# Editing a minibinder against a DUF6314 family protein

The target is a DUF6314 family protein from Actinomycetes.

Target sequence: MERLPVHPVRDLFCYLRGTWRTTRSLLDRATGTTGTFTGMTIVGPDGARLSWHEEGRISWAGHDGTATRDYFLAPGTDPASALVVFPDGRPFHPLDLAAGSWTAQHLCSPDTYDVHYRAAGADELHIEWSVNGPHKDLLLRSVLTRKGIAE

Starting binder sequence: MRRYEVIKLDGFPPYEIIELGDYVFKQYADGTVYALDRETNEVVLRIRVESLLLIEAGRAALEKLR

Backbone model:
């Protein structure tokens, strides 16, 4: 059994702030459709919160174009935790990287939306979404690498 | 950098925007999805979806537009 590196994060906001080169694979296993996203995730201060902005290019089902996504992180109960929220403030999911990895589940019956975060190092973050249901079998895997580190 | 028409719902922007084919899709936290004609920026479809992923909602919306 191979163990993946895990990087405990004591200060989540400090860890996330900055610009991350972002690659994402999309696999719809129910249909065989694949896709990719390549771009950047820009995390910056927003008062007591962080803004989380993704921008780049998406390729899916024979189409390509631009894509953006925006969330915010509200501070949690300790420095390693936050609540991820939509732009209107609705809660999305909690996030706690004190152990360097985190899982959460969102149920939208009959479907299950699972997210797994793994801080693989100071400059590398993995995020995986898995959607499972009677008619859904989707896997989204993102790798975020802090910009400027590979040099 | 992207340039998109920002349609606000109750004063809030969409959380995800994707260009696919001839359309721009915008998804809001309440599940509302708009499809806009990419060239005219006219809204051509408005639906409410239970998906958290716009790529899923976009496929369903594209089927409705044909």

All structures and outcomes here are computed predictions, and none has been checked by experiment.

## F12→L and E19→F

With F12→L and E19→F, the modelled interaction gets much weaker. In the starting binder, loop residue F12 rests against the target's D88, while E19, on the first strand, hydrogen-bonds to target T66 through backbone and side chain. Phenylalanine cannot make that side-chain bond, but the mutant has no reliable placement, so the cause is uncertain. The starting design remains the running best.

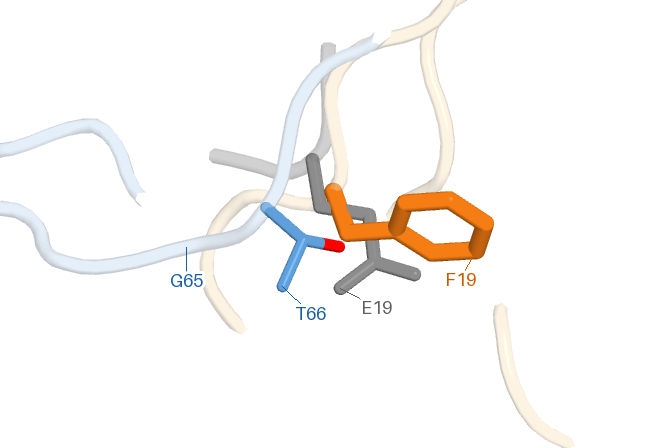
E19→F beside target G65 and T66, with the old side chain gray, the new one orange and target residues blue. The close-ups each come from a single predicted structure, whose polar contacts are dashed; a bond that most other predictions lack is treated as absent in the text.

## R2→H and E19→D

The mutant carrying R2→H and E19→D comes out behind in the prediction. Binder position 2 gives up only glancing contacts. D19 keeps the backbone bond to target T66 but loses the side-chain bond and the contact with target G65, perhaps because aspartate is a carbon shorter than glutamate. Neither edit is kept.

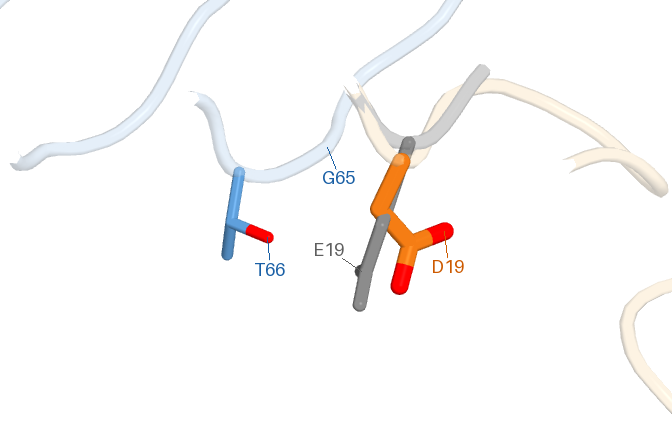
E19→D next to the target's G65 and T66.

## R2→M and L53→F

R2→M with L53→F is favored by the calculation and becomes the running best. The binder's loop residue L53 touched target Y113 and L140, and the larger phenylalanine also reaches R69, W129 and V131. Binder E16 gains a salt bridge to target R69. Since M2 makes no lasting contact, better filling of a largely hydrophobic pocket is the likelier explanation, though the edits are not tested apart.

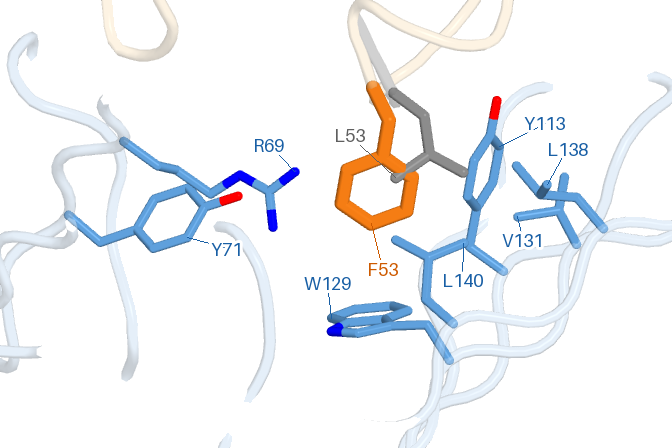
L53→F among target R69, Y113, W129, V131 and L140.

## I18→L and F53→Y

Combining I18→L and F53→Y gives a mutant predicted to bind more weakly, so both are dropped. On the binder's first strand, L18 still meets target I58 but no longer A67. Y53 loses the target's Y113, W129 and V131. Tyrosine adds only a hydroxyl, but burying a polar group without a partner is costly, which may keep the ring from settling in.

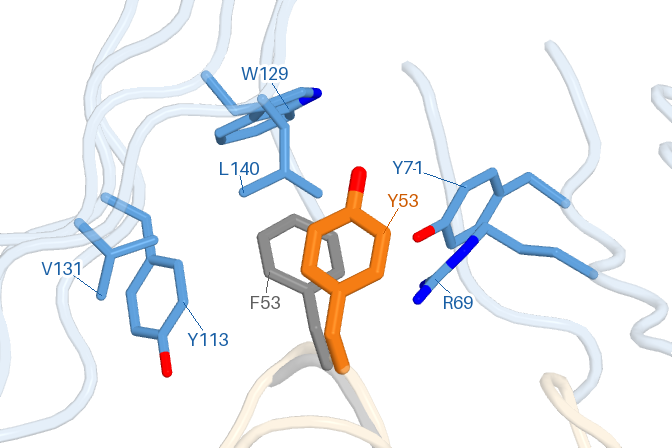
F53→Y with target R69, Y113, W129, V131 and L140.

## E16→H, A29→N and L62→R

The calculation strongly disfavors E16→H, A29→N and L62→R together. In the running best, E16 pairs with target R69, A29 lies against target F86, and helix residue L62 grazes target H63. Removing the negative charge or putting a polar group against an aromatic ring could each hurt, but there is no trustworthy model of this complex to check.

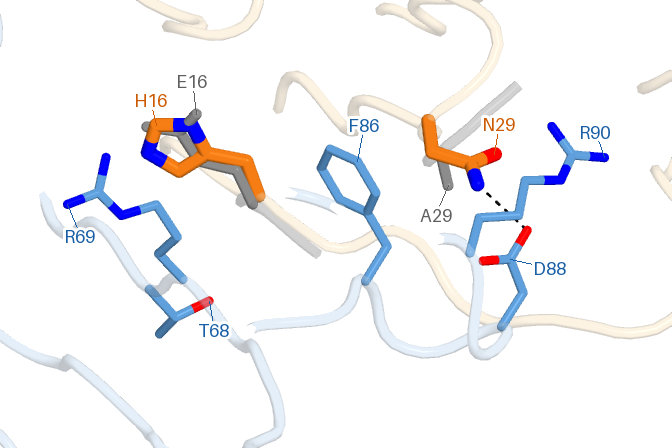
A29→N and E16→H near target T68, R69, F86, D88 and R90.

## E50→N and R59→K

With E50→N and R59→K, the modelled interaction gets stronger, and both edits carry forward. The binder's E50 only brushed target C108 and Y113. N50 nestles against C108, hydrogen-bonds to the backbone of target C108 and S109, and bonds through its own backbone to target K136. An amide can both donate and accept hydrogen bonds, which plausibly suits exposed backbone. Binder position 59 stays peripheral.

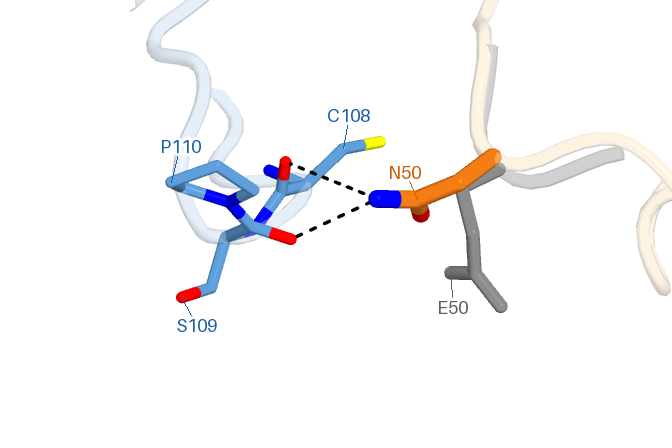
E50→N alongside target C108, S109 and P110.

## Y15→L and E56→D

Y15→L plus E56→D falls behind the running best in the prediction. Binder L15 keeps the tyrosine's backbone bond to target D70 and its contacts with Y71, F86 and P87, and adds R69. On the binder's helix, D56 keeps the salt bridge to target K136 but loses the hydrogen bond and packing with Y113. That makes the shorter acid the more likely problem.

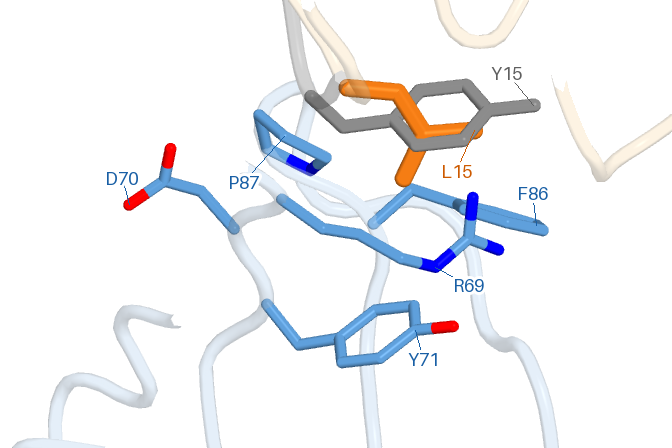
Y15→L against target R69, D70, Y71, F86 and P87.

## Y15→N, I17→Y and S51→R

Weaker binding is predicted for Y15→N, I17→Y and S51→R, and none is kept. The binder's strand holds its backbone bonds to target D70 and T68, and position 51 remains marginal. The small, polar N15 loses contact with target Y71, however, suggesting that this patch prefers more hydrophobic surface.

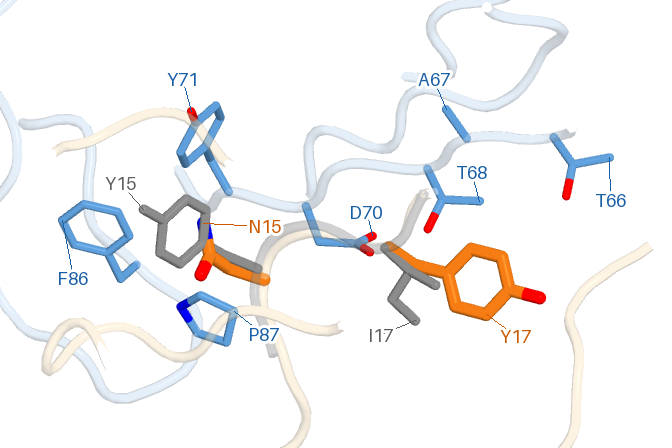
Y15→N and I17→Y by target T68, D70, Y71, F86 and P87.

## Y15→L, L52→H and E56→D

This mutant, with Y15→L, L52→H and E56→D, is disfavored by the calculation and set aside. The binder's L52 lay against target F92, H106 and Y113. Histidine hydrogen-bonds to H106 and also reaches target F86 and C108. L15 again preserves its contacts, while D56 again loses target Y113. Whatever the histidine contributes, it does not rescue the other two edits.

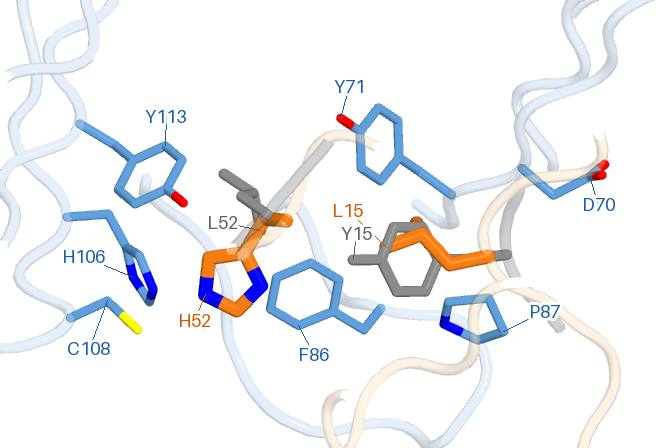
L52→H and Y15→L with target Y71, F86, H106, C108 and Y113.

## E16→W and L52→S

E16→W with L52→S comes out far behind in the prediction. Binder W16 lies along target T68 and R69 but cannot form glutamate's salt bridge. S52 keeps its hold on target Y113 yet loses F92 and H106, as might be expected of so small a side chain. Either loss could matter, and the running best stands.

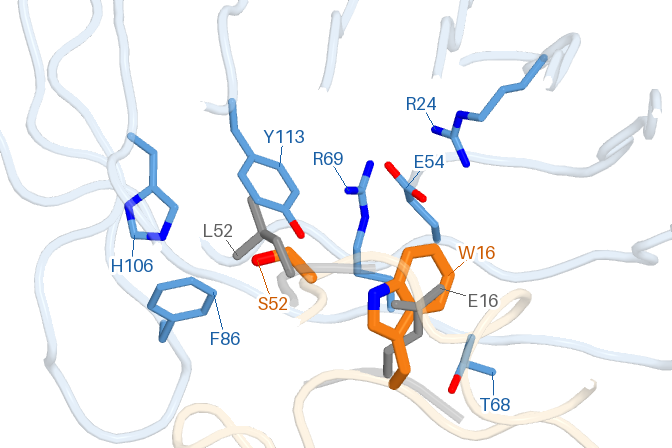
L52→S and E16→W near target T68, R69, H106 and Y113.

## Y15→L, Q27→L and G58→V

A mutant with Y15→L, Q27→L and G58→V is predicted to bind more tightly and becomes the running best. L15 adds target R69 to the tyrosine's contacts, and binder N50 and L52 gain hydrogen bonds to target D111 and R69, respectively.

Binder positions 27 and 58 make no consistent target contact before or after, so any effect may come through the binder's own fold. Leucine is evidently acceptable at 15, which adds to the suspicion on E56→D earlier.

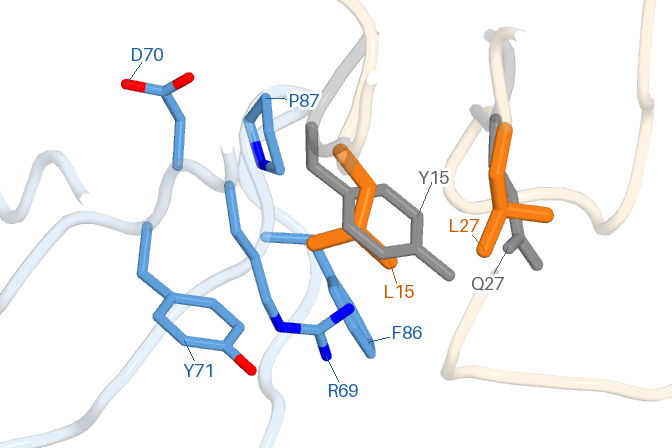
Y15→L and Q27→L, shown with target R69, Y71, F86 and P87.

## F12→Y, L52→H and F53→E

After F12→Y, L52→H and F53→E, the modelled interaction gets much weaker, and the edits are discarded. The binder cannot be placed with confidence, so its new contacts are unknown. Its F53 sat among target Y113, W129, V131 and L140, and burying a charge there seems the likeliest difficulty.

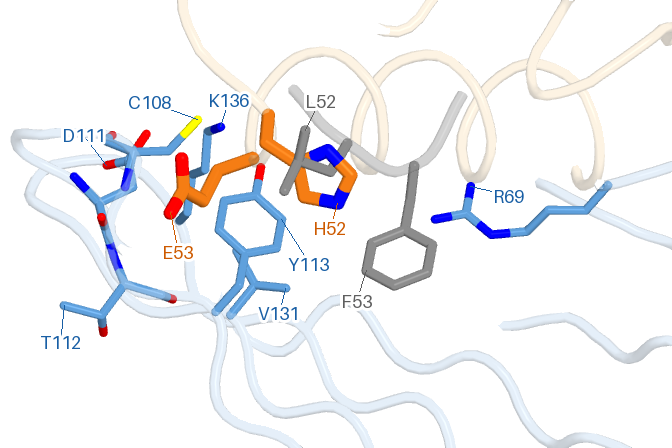
L52→H and F53→E laid onto the earlier design's pose, near target R69, C108, Y113 and V131.

## F12→Y, L20→F and K26→Q

The prediction puts F12→Y, L20→F and K26→Q ahead, and all three join the running best. On the binder's first strand, L20 touched target H63 and D64, whereas F20 spreads onto I58, W60 and G65 as well. Y12 keeps the contact with target D88, and binder position 26 stays off the interface. The broad ring at 20 is thus the most plausible contributor, although it is not isolated.

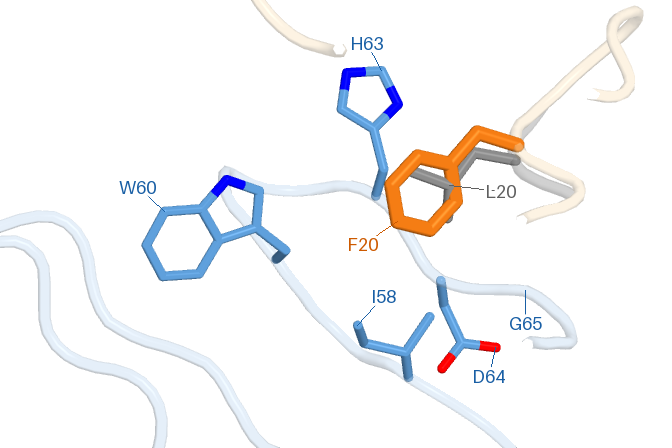
L20→F against target I58, W60, H63, D64 and G65.

## Y12→P, E19→A and F53→Y

Y12→P, E19→A and F53→Y are heavily disfavored by the calculation, which finds no dependable binding arrangement. Proline may distort the binder loop beside target D88, alanine cannot make the side-chain bond to target T66, and tyrosine at 53 has already shed pocket contacts once. Their effects cannot be separated, and none is kept.

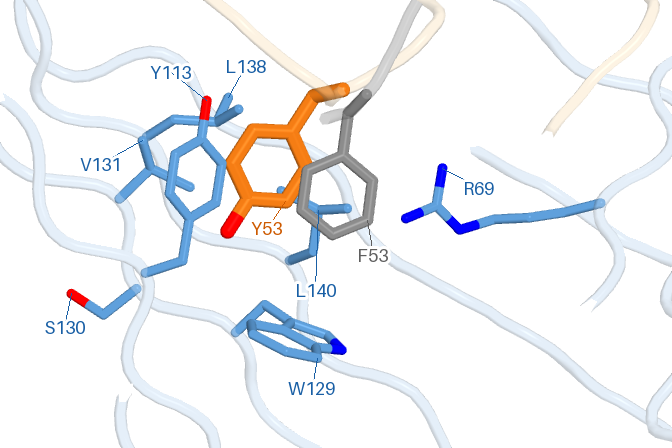
F53→Y overlaid on the earlier design's pose, among target Y113, W129, V131 and L140.

## I17→A and E56→I

With I17→A and E56→I, the binder is predicted to bind more weakly than the running best. A17 retains the backbone bond to target T68. I56 touches target K136 and L138, but the salt bridge to K136 and the hydrogen bond to Y113 are gone. Hydrophobic contact seems a poor substitute for glutamate's polar links here.

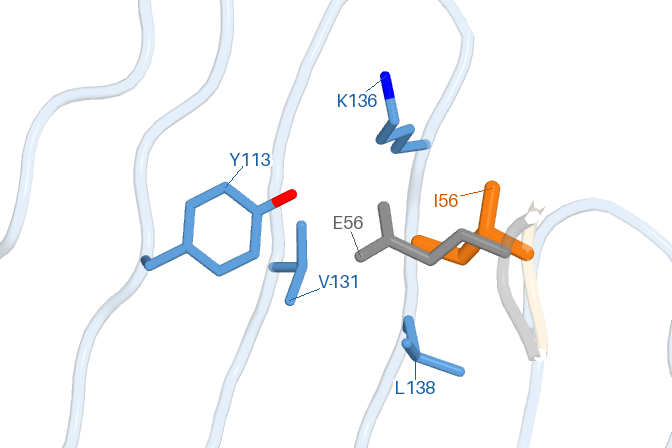
E56→I beside target Y113, V131, K136 and L138.

## P13→M and I55→E

P13→M with I55→E comes out about level in the prediction, so the running best stays. M13 only skims target P87, where proline sat snugly. On the binder's helix, E55 keeps target L26 and W60, including the backbone bond to W60, and trades L138 for I58. Glutamate's nonpolar stem may stand in for isoleucine.

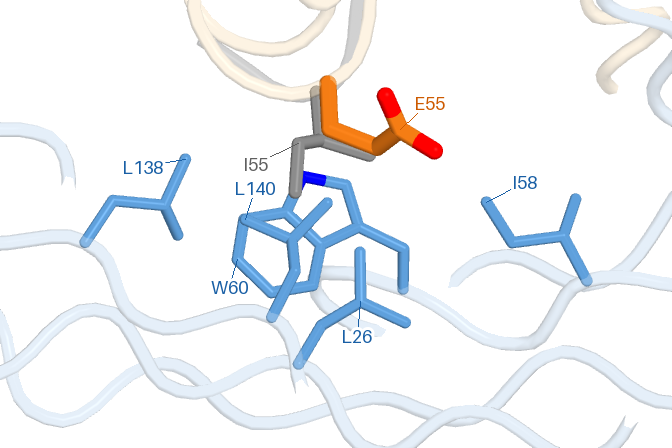
I55→E among target L26, I58, W60 and L138.

## Y12→F, F20→V and E56→R

Much weaker binding is predicted for Y12→F, F20→V and E56→R, which are all dropped. No convincing complex emerges. Phenylalanine at binder position 12 served in earlier designs, so the other edits look more suspect. Valine probably cannot span the patch around target W60, and arginine puts a positive charge where glutamate paired with target K136.

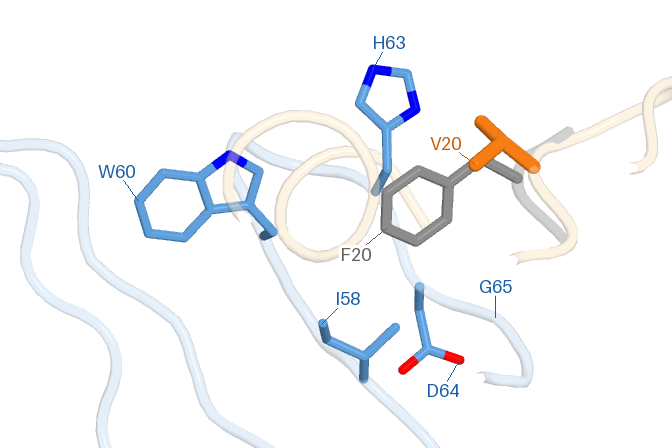
F20→V laid onto the earlier design's pose, by target I58, W60 and H63.

## I17→Y and I55→L

The pair I17→Y and I55→L trails the running best in the prediction. Y17 keeps the backbone bond to target T68 and now leans on that residue too. L55 swaps target L138 for I58, as glutamate did, but also loses the backbone bond to W60. That bond may matter, though Y17 appeared in an earlier disfavored mutant and could share the blame.

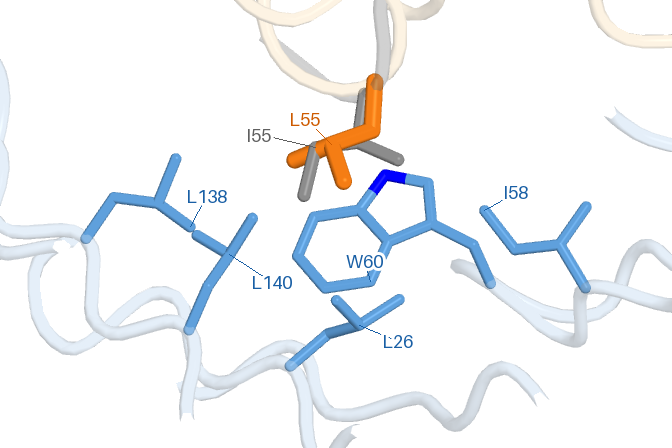
I55→L with target L26, I58, W60 and L138.

## I17→V and D30→E

I17→V and D30→E leave the modelled interaction essentially unchanged and are not adopted. Binder V17 makes the same backbone bond to target T68 as isoleucine. Loop residue E30, like the aspartate before it, stays at the fringe near target R90.

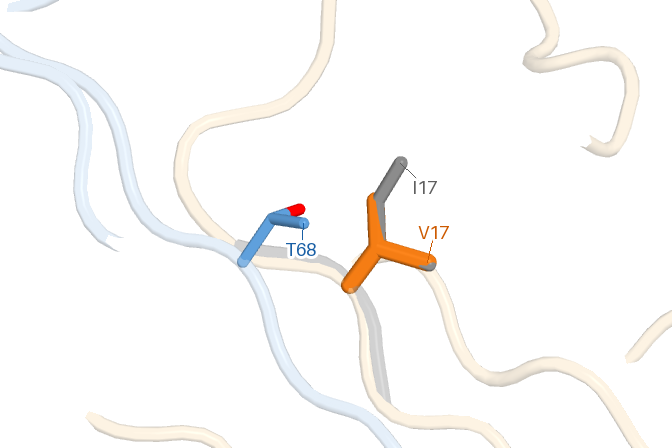
I17→V opposite target T68.

## The final design

The overall best is the mutant that added F12→Y, L20→F and K26→Q, and it comes out far ahead of the start in the prediction. It also inherits R2→M, Y15→L, Q27→L, E50→N, L53→F, G58→V and R59→K.

Final binder sequence: MMRYEVIKLDGYPPLEIIEFGDYVFQLYADGTVYALDRETNEVVLRIRVNSLFLIEAVKAALEKLR

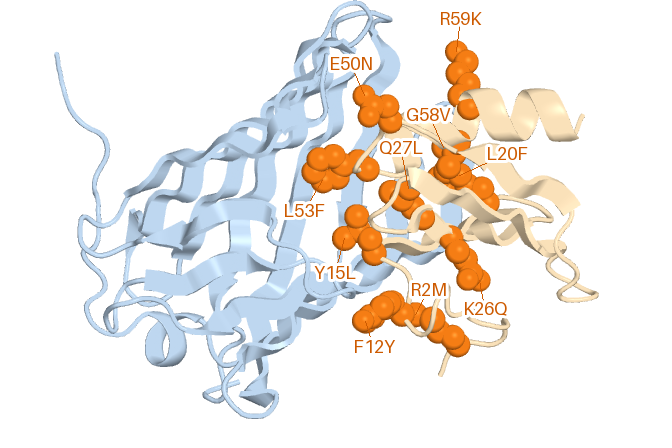
The final complex, with the target pale blue, the binder pale orange and side chains that differ from the start as orange spheres.

## What this target wants from a binder

The predictions favor a binder strand whose positions 15, 17 and 19 pair, backbone to backbone, with target D70, T68 and T66. Along it, favored designs carry leucine or tyrosine at 15 against target Y71 and F86, glutamate at 16 for target R69, glutamate at 19 for T66, and, in the best design, phenylalanine at 20 over target I58 and W60. Isoleucine or valine serves at 17.

In the binder's loop and helix, they favor asparagine at 50 for the backbone of target C108 and S109, leucine at 52 against target F92 and H106, and phenylalanine at 53 in the pocket by target W129. Position 55 accepts isoleucine or glutamate beside target W60, while glutamate at 56 has the length and charge to link target Y113 and K136.

Because the edits come in groups, the warnings are inferences. The predictions argue against a hydroxyl or charge at binder position 53, small side chains at 20 or 52, asparagine at 15, and replacing the glutamates at 16, 19 and 56.